# Single-residue swaps in a minibinder against an Aeromonas autotransporter

The target is an autotransporter from Aeromonas, or possibly one domain of it.

Target sequence: MKKILLPVCVIIGFLSPNLWAQDAFNYARGSVNWAYNKSDYFEGKGSDAKSYNGLSFDISKGFGTNFYGRGGMEFLSRNGGKDNATIANIGLGMFTSLRHGISLYSEAGLLGAGVEREFVKNVSKSANEKFAVDSSSERNIYGELGIHYRIGTVDLKSGYRYAHVIDDMHDIKIGADYNFNSKWALTADYTYRFWEPQQGSITSLGIKYTF

Starting binder sequence: SKEALERERENLKMFIRFVAAEAILLARQAIRARAKEDPDATEEDTQARIQAETDFILDIQAGLEAIVDDWYDEGGDDPVDLLLQMADFLKRRQ

Folding the sequences together gives this model.
Amino acid sequence: MKKILLPVCVIIGFLSPNLWAQDAFNYARGSVNWAYNKSDYFEGKGSDAKSYNGLSFDISKGFGTNFYGRGGMEFLSRNGGKDNATIANIGLGMFTSLRHGISLYSEAGLLGAGVEREFVKNVSKSANEKFAVDSSSERNIYGELGIHYRIGTVDLKSGYRYAHVIDDMHDIKIGADYNFNSKWALTADYTYRFWEPQQGSITSLGIKYTF
Amino acid sequence: SKEALERERENLKMFIRFVAAEAILLARQAIRARAKEDPDATEEDTQARIQAETDFILDIQAGLEAIVDDWYDEGGDDPVDLLLQMADFLKRRQ
Repeated sequence: MKKILLPVCVIIGFLSPNLWAQDAFNYARGSVNWAYNKSDYFEGKGSDAKSYNGLSFDISKGFGTNFYGRGGMEFLSRNGGKDNATIANIGLGMFTSLRHGISLYSEAGLLGAGVEREFVKNVSKSANEKFAVDSSSERNIYGELGIHYRIGTVDLKSGYRYAHVIDDMHDIKIGADYNFNSKWALTADYTYRFWEPQQGSITSLGIKYTF
Repeated sequence: SKEALERERENLKMFIRFVAAEAILLARQAIRARAKEDPDATEEDTQARIQAETDFILDIQAGLEAIVDDWYDEGGDDPVDLLLQMADFLKRRQ
């Protein structure tokens, strides 16, 4: 069983508060996740889709003219089982603002993924089946490329992330943020993930604070 | 204003170089991961694949920078048009 010891507090060095930062890359966000996984990676049920829920957190801080640092964590746990996935990343990125509210960004860093799966334990001695948990983890370089588009009080987002962790992981992301004011927004995000331990959709609803 | 447009051009070109560098790093990782799974792979073949992909990415970088320079030289004012030209260029290279 994996223990979650790290609170939301992330020790990311803030190089200079408010200097040269863009609102889109200067935030903290927490989200709740709902996911459906159609991968055969986890035993227990047949090939039917499996539902997961969890939490996500990320924090971003701009520095210099066009740079930012970002860290994030994603937790997903299967409903009615012990299977889970944890993904954490820390990276540096660059953005460039074009006219008409369009910004491009590119980010690279280190991503770690850990999965635990439930399987039927050796039954040689007992009529009662026992379940055990097997785990796999890997860390590797990741990259992300995307577009941010601000229209009034709404921010539209789209992105693609790749990392080879346990298997090739491809995340296709879209999202929208509704900004109540200059500090607070509601966020809705959708990710489709191609990845052996988890292939399927992740829907996230959250709250974002812009520094 | 003319200085702001020149800064925008240079920032976008720096962004393209940053993306290319990231693409090269990721390509190297992907190629090595596939080679690790192939018992017939040699280090010489793996390095040749890495170099070929690196050269391809650098060619893409040069083409995208040229598209940016042409767009700004023509007095471009619609970034969607620029992004579509870049997308068309990338599509033709596939």

All structures and all effects of sequence changes described here are computational predictions, not measurements.

## Step 1: N11K

The starting design is the first baseline. Its Asn11, in the first helix, hydrogen-bonds to Asn66 in a target loop and is swapped for lysine. Predicted binding is much weaker, and the baseline stays. The variant cannot be placed reliably on the target, so its contacts are unknown. The longer, charged side chain may be a poor substitute for a short amide here.

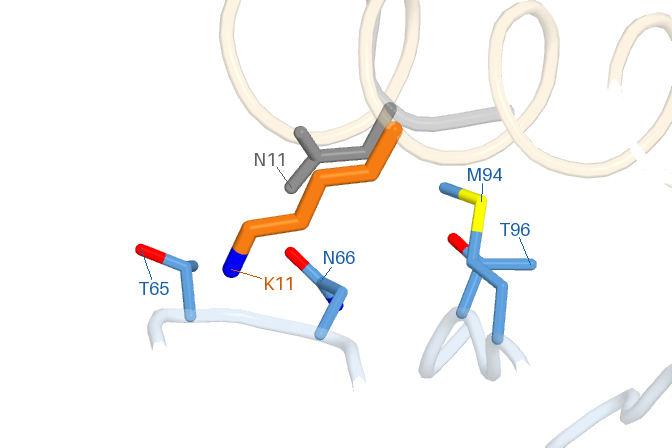
N11K overlaid on the baseline pose near target Asn66, Met94 and Thr96, with the old side chain gray, the new one orange and target residues blue. These views use one predicted model apiece and draw its polar contacts as dashes; the text goes by what most predictions agree on, which may be fewer bonds.

## Step 2: L26V

Binder Leu26, in the first helix, rests against target strand residues Ile141, Tyr142 and Gly143. With valine in its place, predicted affinity rises sharply, and the variant becomes the baseline. Val26 contacts target Tyr142 and Tyr162. Nearby, binder Leu25 gains a contact with target Ile141, binder Ala30 meets target Tyr162, and the backbone of binder Gln29 hydrogen-bonds to target Asn140. The shorter side chain probably lets this stretch of helix settle closer to the strands.

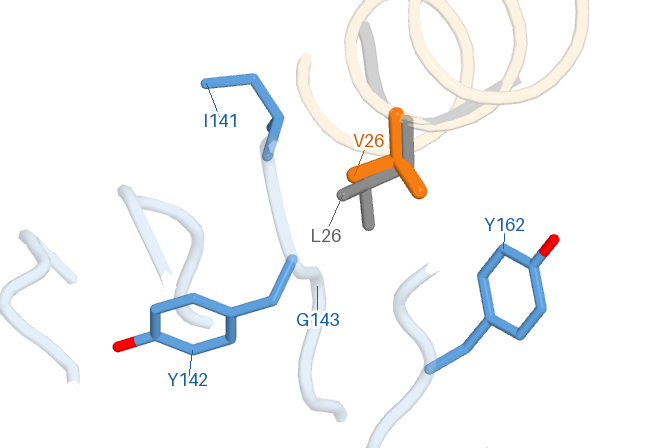
L26V, with the old binder overlaid on the new pose, beside target Ile141, Tyr142, Gly143 and Tyr162.

## Step 3: E37S

Serine replaces binder Glu37, which sits late in the first helix, hydrogen-bonded to target His164 and close to the like-charged target Glu138. Computed binding is essentially unchanged, and the swap is not kept. Ser37 makes no persistent contact with the target. Relief of charge repulsion may offset the lost hydrogen bond, or both may matter little.

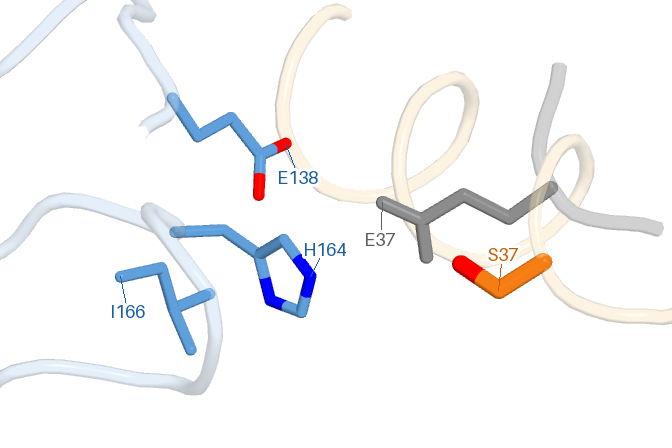
E37S with target Glu138, His164 and Ile166.

## Step 4: L25K

Binder Leu25, a first-helix residue lying against target Ile141, is swapped for lysine. Predicted affinity falls steeply, so leucine stays. No dependable placement emerges for this variant. A plausible explanation is that lysine puts a charge, which is costly to shield from water, where two hydrophobic side chains meet in the baseline.

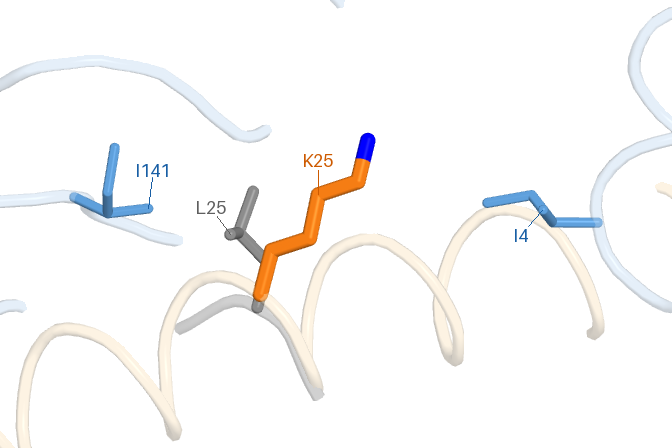
L25K overlaid on the baseline pose, with target Ile4 and Ile141.

## Step 5: E37N

Binder Glu37, still bonded to target His164 and near target Glu138, now becomes asparagine. Predicted binding is about the same, and the baseline keeps glutamate. Asn37 has no lasting partner on the target, while the distant binder Glu8 picks up a contact with target Leu98. Together with the serine variant, this suggests that the glutamate makes little net contribution.

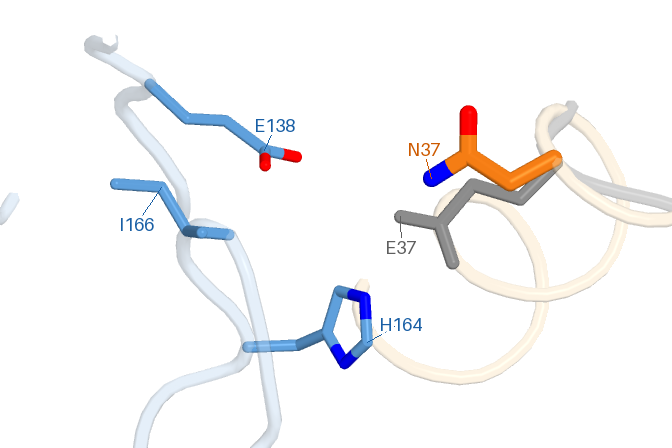
E37N with target Glu138, His164 and Ile166.

## Step 6: V19N

Midway along the first helix, binder Val19 only grazes target Ser106 and Leu145. It is swapped for asparagine. Computed binding goes up, and V19N joins L26V in the baseline. Asn19 sits against target Ser106 and hydrogen-bonds to it, and binder Glu8 gains contact with target Leu98. The amide likely helps by giving the serine hydroxyl a polar partner, which the valine side chain cannot provide.

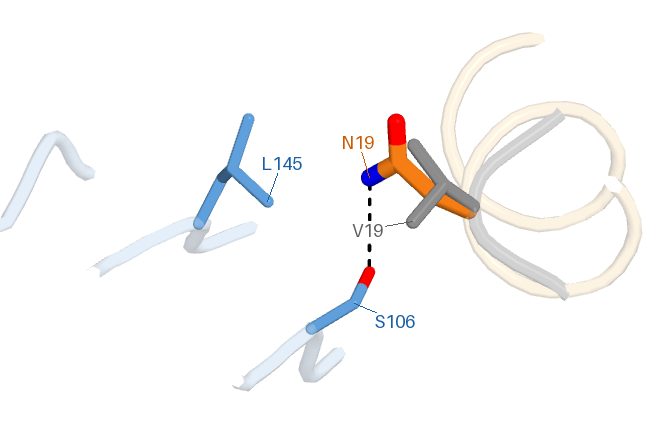
V19N with target Ser106 and Leu145.

## Step 7: A30L

Binder Ala30, in the first helix, touches target Tyr162 and is enlarged to leucine. Predicted binding is far weaker, and alanine is retained. Leu30 still meets that tyrosine, but binder Phe18, Leu25 and Val26 lose their respective contacts with target Phe67, Ile141 and Tyr142. The extra bulk appears to prop the helix away from the target, with effects several turns away.

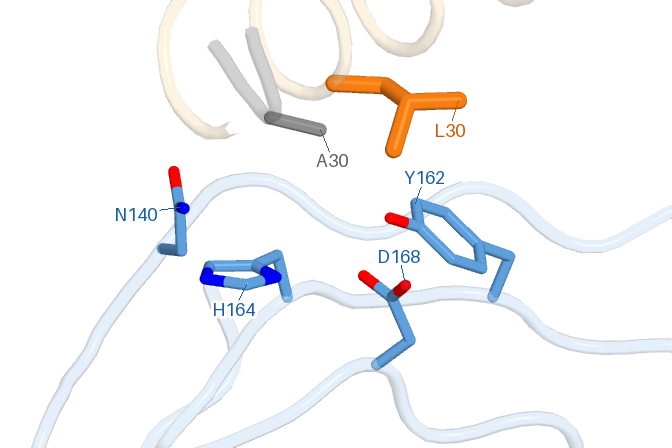
A30L with target Asn140, Tyr162, His164 and Asp168.

## Step 8: A33E

One turn further on, binder Ala33 lies against target His164. When it becomes glutamate, predicted affinity falls, and the swap is dropped. Glu33 lacks the histidine contact and sits near target Glu138. Repulsion between the two carboxylates, along with the lost packing, is the likely cause.

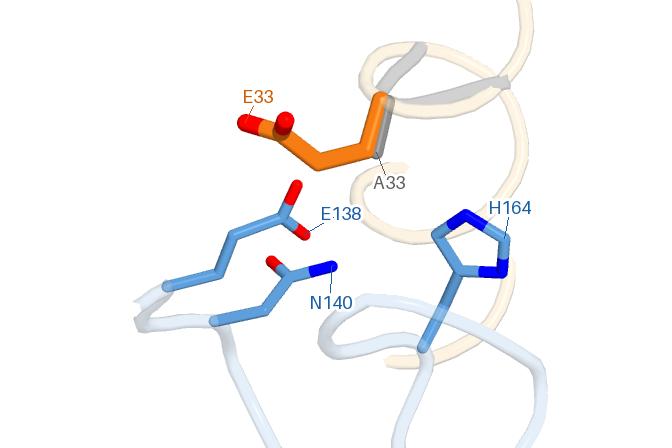
A33E with target Glu138, Asn140 and His164.

## Step 9: V26L

Binder Val26, which contacts target Tyr142 and Tyr162, is returned to leucine, this time with Asn19 present in the binder. Computed binding goes down sharply, so valine stays. Leu26 reaches target Ile141 and Gly143 as well as both tyrosines, but binder Leu25 loses target Ile141. Binder Glu22 trades contacts with target Glu107 and the Ala108 backbone for Gly143 and the Glu144 backbone, and binder Gln29 gains a hydrogen bond to target Asn140. The larger residue seems to shift the helix into a poorer fit despite the added contacts.

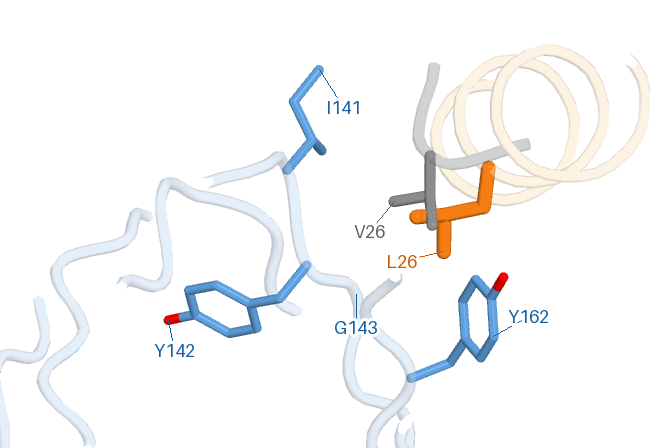
V26L with target Ile141, Tyr142, Gly143 and Tyr162.

## Step 10: M14W

Tryptophan replaces binder Met14, a first-helix residue resting on target Met94. Predicted affinity holds roughly level, and methionine is kept. Trp14 makes only glancing contact with target Met94. The position seems to have room for a large ring without offering it a useful surface to cover.

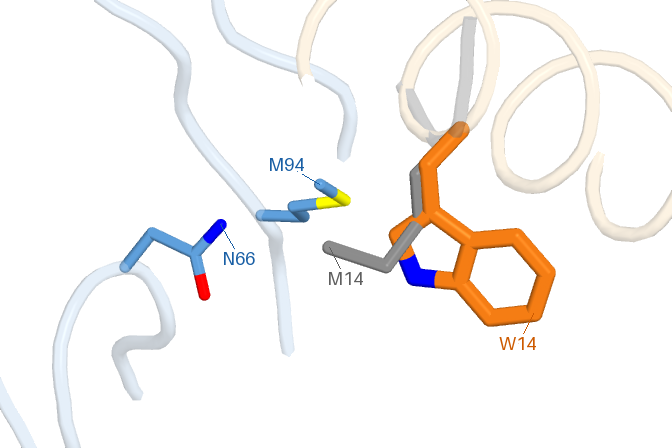
M14W with target Asn66 and Met94.

## Step 11: R34A

Binder Arg34, in the first helix, hydrogen-bonds to target Tyr162, lies against target His164 and forms a salt bridge with target Asp168. It is cut back to alanine. Predicted binding is much weaker, and the baseline is unchanged. Ala34 retains only a marginal contact with the histidine. Arginine probably anchors this end of the helix through its reach and positive charge, although the swap does not separate those contributions.

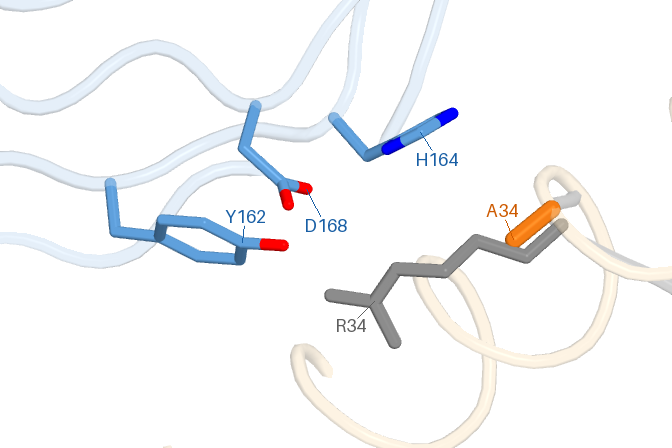
R34A with target Tyr162, His164 and Asp168.

## Step 12: W71E

Binder Trp71, in the second helix, just brushes target Arg99 and is swapped for glutamate. Predicted affinity falls a long way, so tryptophan remains. Glu71 forms no stable target contact, even with the oppositely charged arginine. The backbone bond from binder Gln29 to target Asn140 disappears, and binder Pro79 loses target Ile102, while binder Leu83 gains target Leu98. The slight direct contact does not explain so large an effect; tryptophan may instead support the binder's own fold.

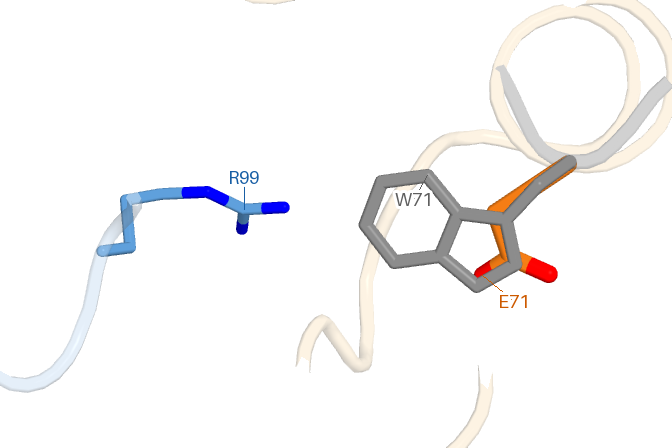
W71E with target Arg99.

## Step 13: E22N

Binder Glu22, in the first helix, hydrogen-bonds to target Ser106 and to the backbone of target Glu107 and Ala108, and also lies against the latter two. With asparagine in its place, predicted binding is stronger, and the swap enters the baseline. Asn22 keeps the bond to target Ser106 and the packing against target Ala108, but not the other contacts. A short, neutral amide may be easier to bury on this strand than a carboxylate, even at the price of the backbone bonds.

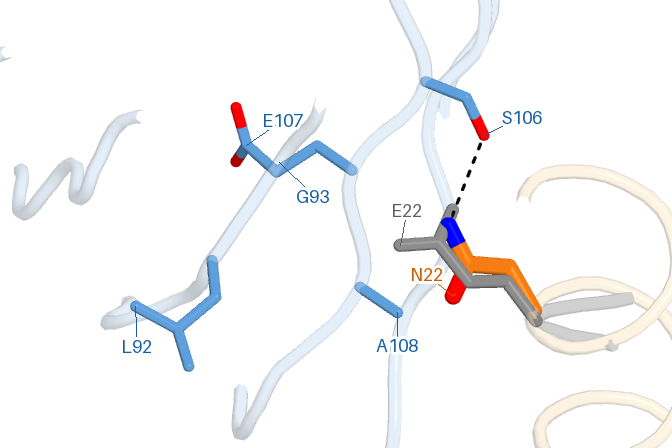
E22N with target Leu92, Gly93, Ser106, Glu107 and Ala108.

## Step 14: Q29G

Binder Gln29, in the first helix, touches target Ile141 and hydrogen-bonds through its backbone to target Asn140. It is swapped for glycine. Computed binding hardly moves, and glutamine stays. Gly29 preserves the backbone bond, which needs no side chain. Target Ile141 loses contact with binder positions 25 and 29 but gains binder Val26, which may compensate.

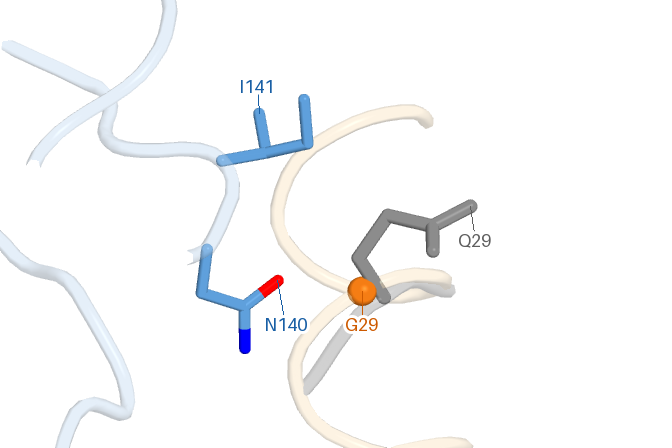
Q29G with target Asn140 and Ile141.

## Step 15: F15L

Binder Phe15, in the first helix, spreads across target Met94, Thr96, Leu104, Tyr105, Ser106 and Leu145. After a swap to leucine, predicted affinity is much the same, and the baseline keeps phenylalanine. Leu15 holds all those partners except Leu145. Binder Leu12 gains target Thr96, while binder Phe18 loses target Phe67. Hydrophobic coverage therefore seems to matter more here than an aromatic ring.

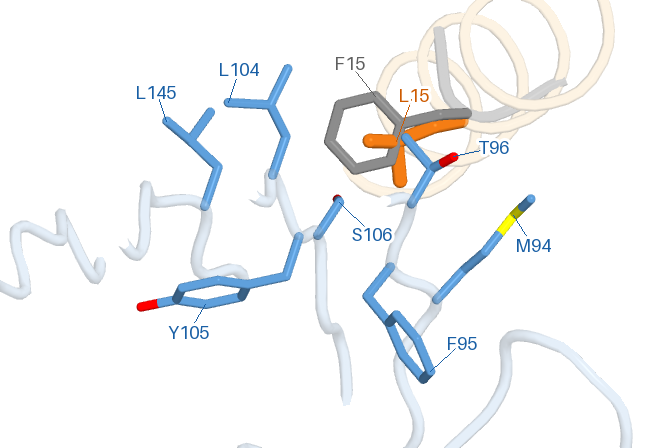
F15L with target Met94, Thr96, Leu104, Tyr105, Ser106 and Leu145.

## Step 16: V26L

Binder Val26, still against target Tyr142 and Tyr162, is swapped for leucine in a baseline that now carries both Asn19 and Asn22. Computed binding goes down, and valine is retained. Leu26 again adds target Ile141 and Gly143. However, binder Gln29 loses its backbone bond to target Asn140, and binder Ala30 and Ala33 part from target Tyr162 and His164, respectively. Leucine apparently gains its own contacts at the expense of its neighbours in each background tried.

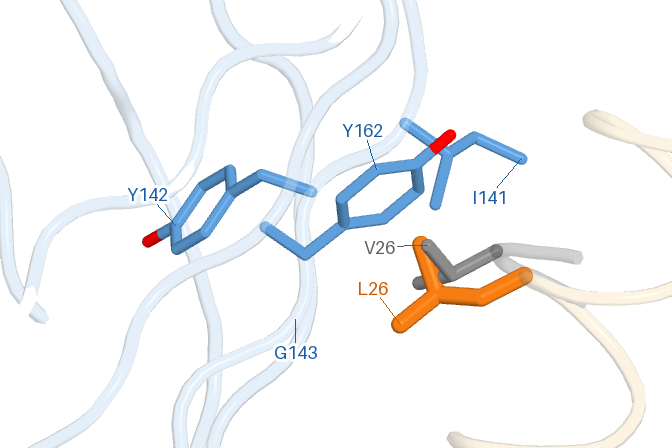
V26L beside target Ile141, Tyr142, Gly143 and Tyr162.

## Step 17: D78A

Binder Asp78, in the loop before the third helix, makes faint contact with target His100 and is replaced by alanine. Predicted binding shows no clear change, and the swap is not carried forward. Ala78 has no consistent target contact, which fits a peripheral position that contributes little.

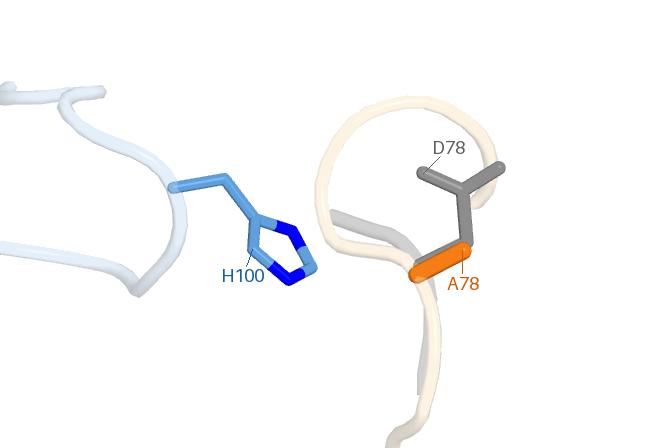
D78A with target His100.

## The design carrying V19N, E22N and L26V

The best design in the series is the baseline set at step 13. Its predicted binding is far stronger than that of the starting design, and its interface is modelled with confidence.

Final binder sequence: SKEALERERENLKMFIRFNAANAILVARQAIRARAKEDPDATEEDTQARIQAETDFILDIQAGLEAIVDDWYDEGGDDPVDLLLQMADFLKRRQ

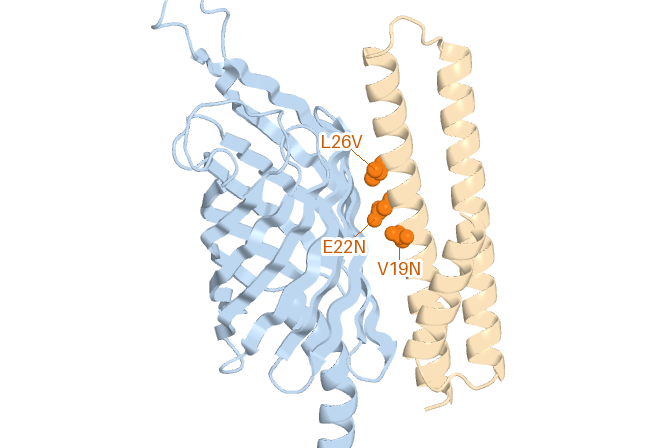
The whole final complex, with the target pale blue, the binder pale orange and the side chains changed by V19N, E22N and L26V as orange spheres.

## What this target wants from a binder

The predictions favor a long helix laid closely across the target's strands. Binder Met14, Phe15 and Phe18 form a hydrophobic patch around target Met94, with tryptophan tolerated at 14 and leucine at 15. Beside them, target Ser106 is better served by asparagines at binder positions 19 and 22 than by valine and glutamate, respectively.

Further along, the predictions favor compact side chains: binder Val26, Ala30 and Ala33 against target Tyr142, Tyr162 and His164. These are flanked by the hydrophobic binder Leu25 on target Ile141 and the long, positive binder Arg34, which reaches target Asp168. At the other end, binder Glu8, Gly76, Pro79 and Leu83 engage the target from Leu98 to Leu104, though no swap tests them. The side chains at binder positions 29, 37 and 78 appear dispensable.

For predicted affinity, the binder changes to avoid are leucine at 26 or 30, lysine at 11 or 25, glutamate at 33 or 71, and removal of the arginine side chain at 34. Overall, the predictions favor side chains that let the whole helix sit snugly over those that only add contacts of their own.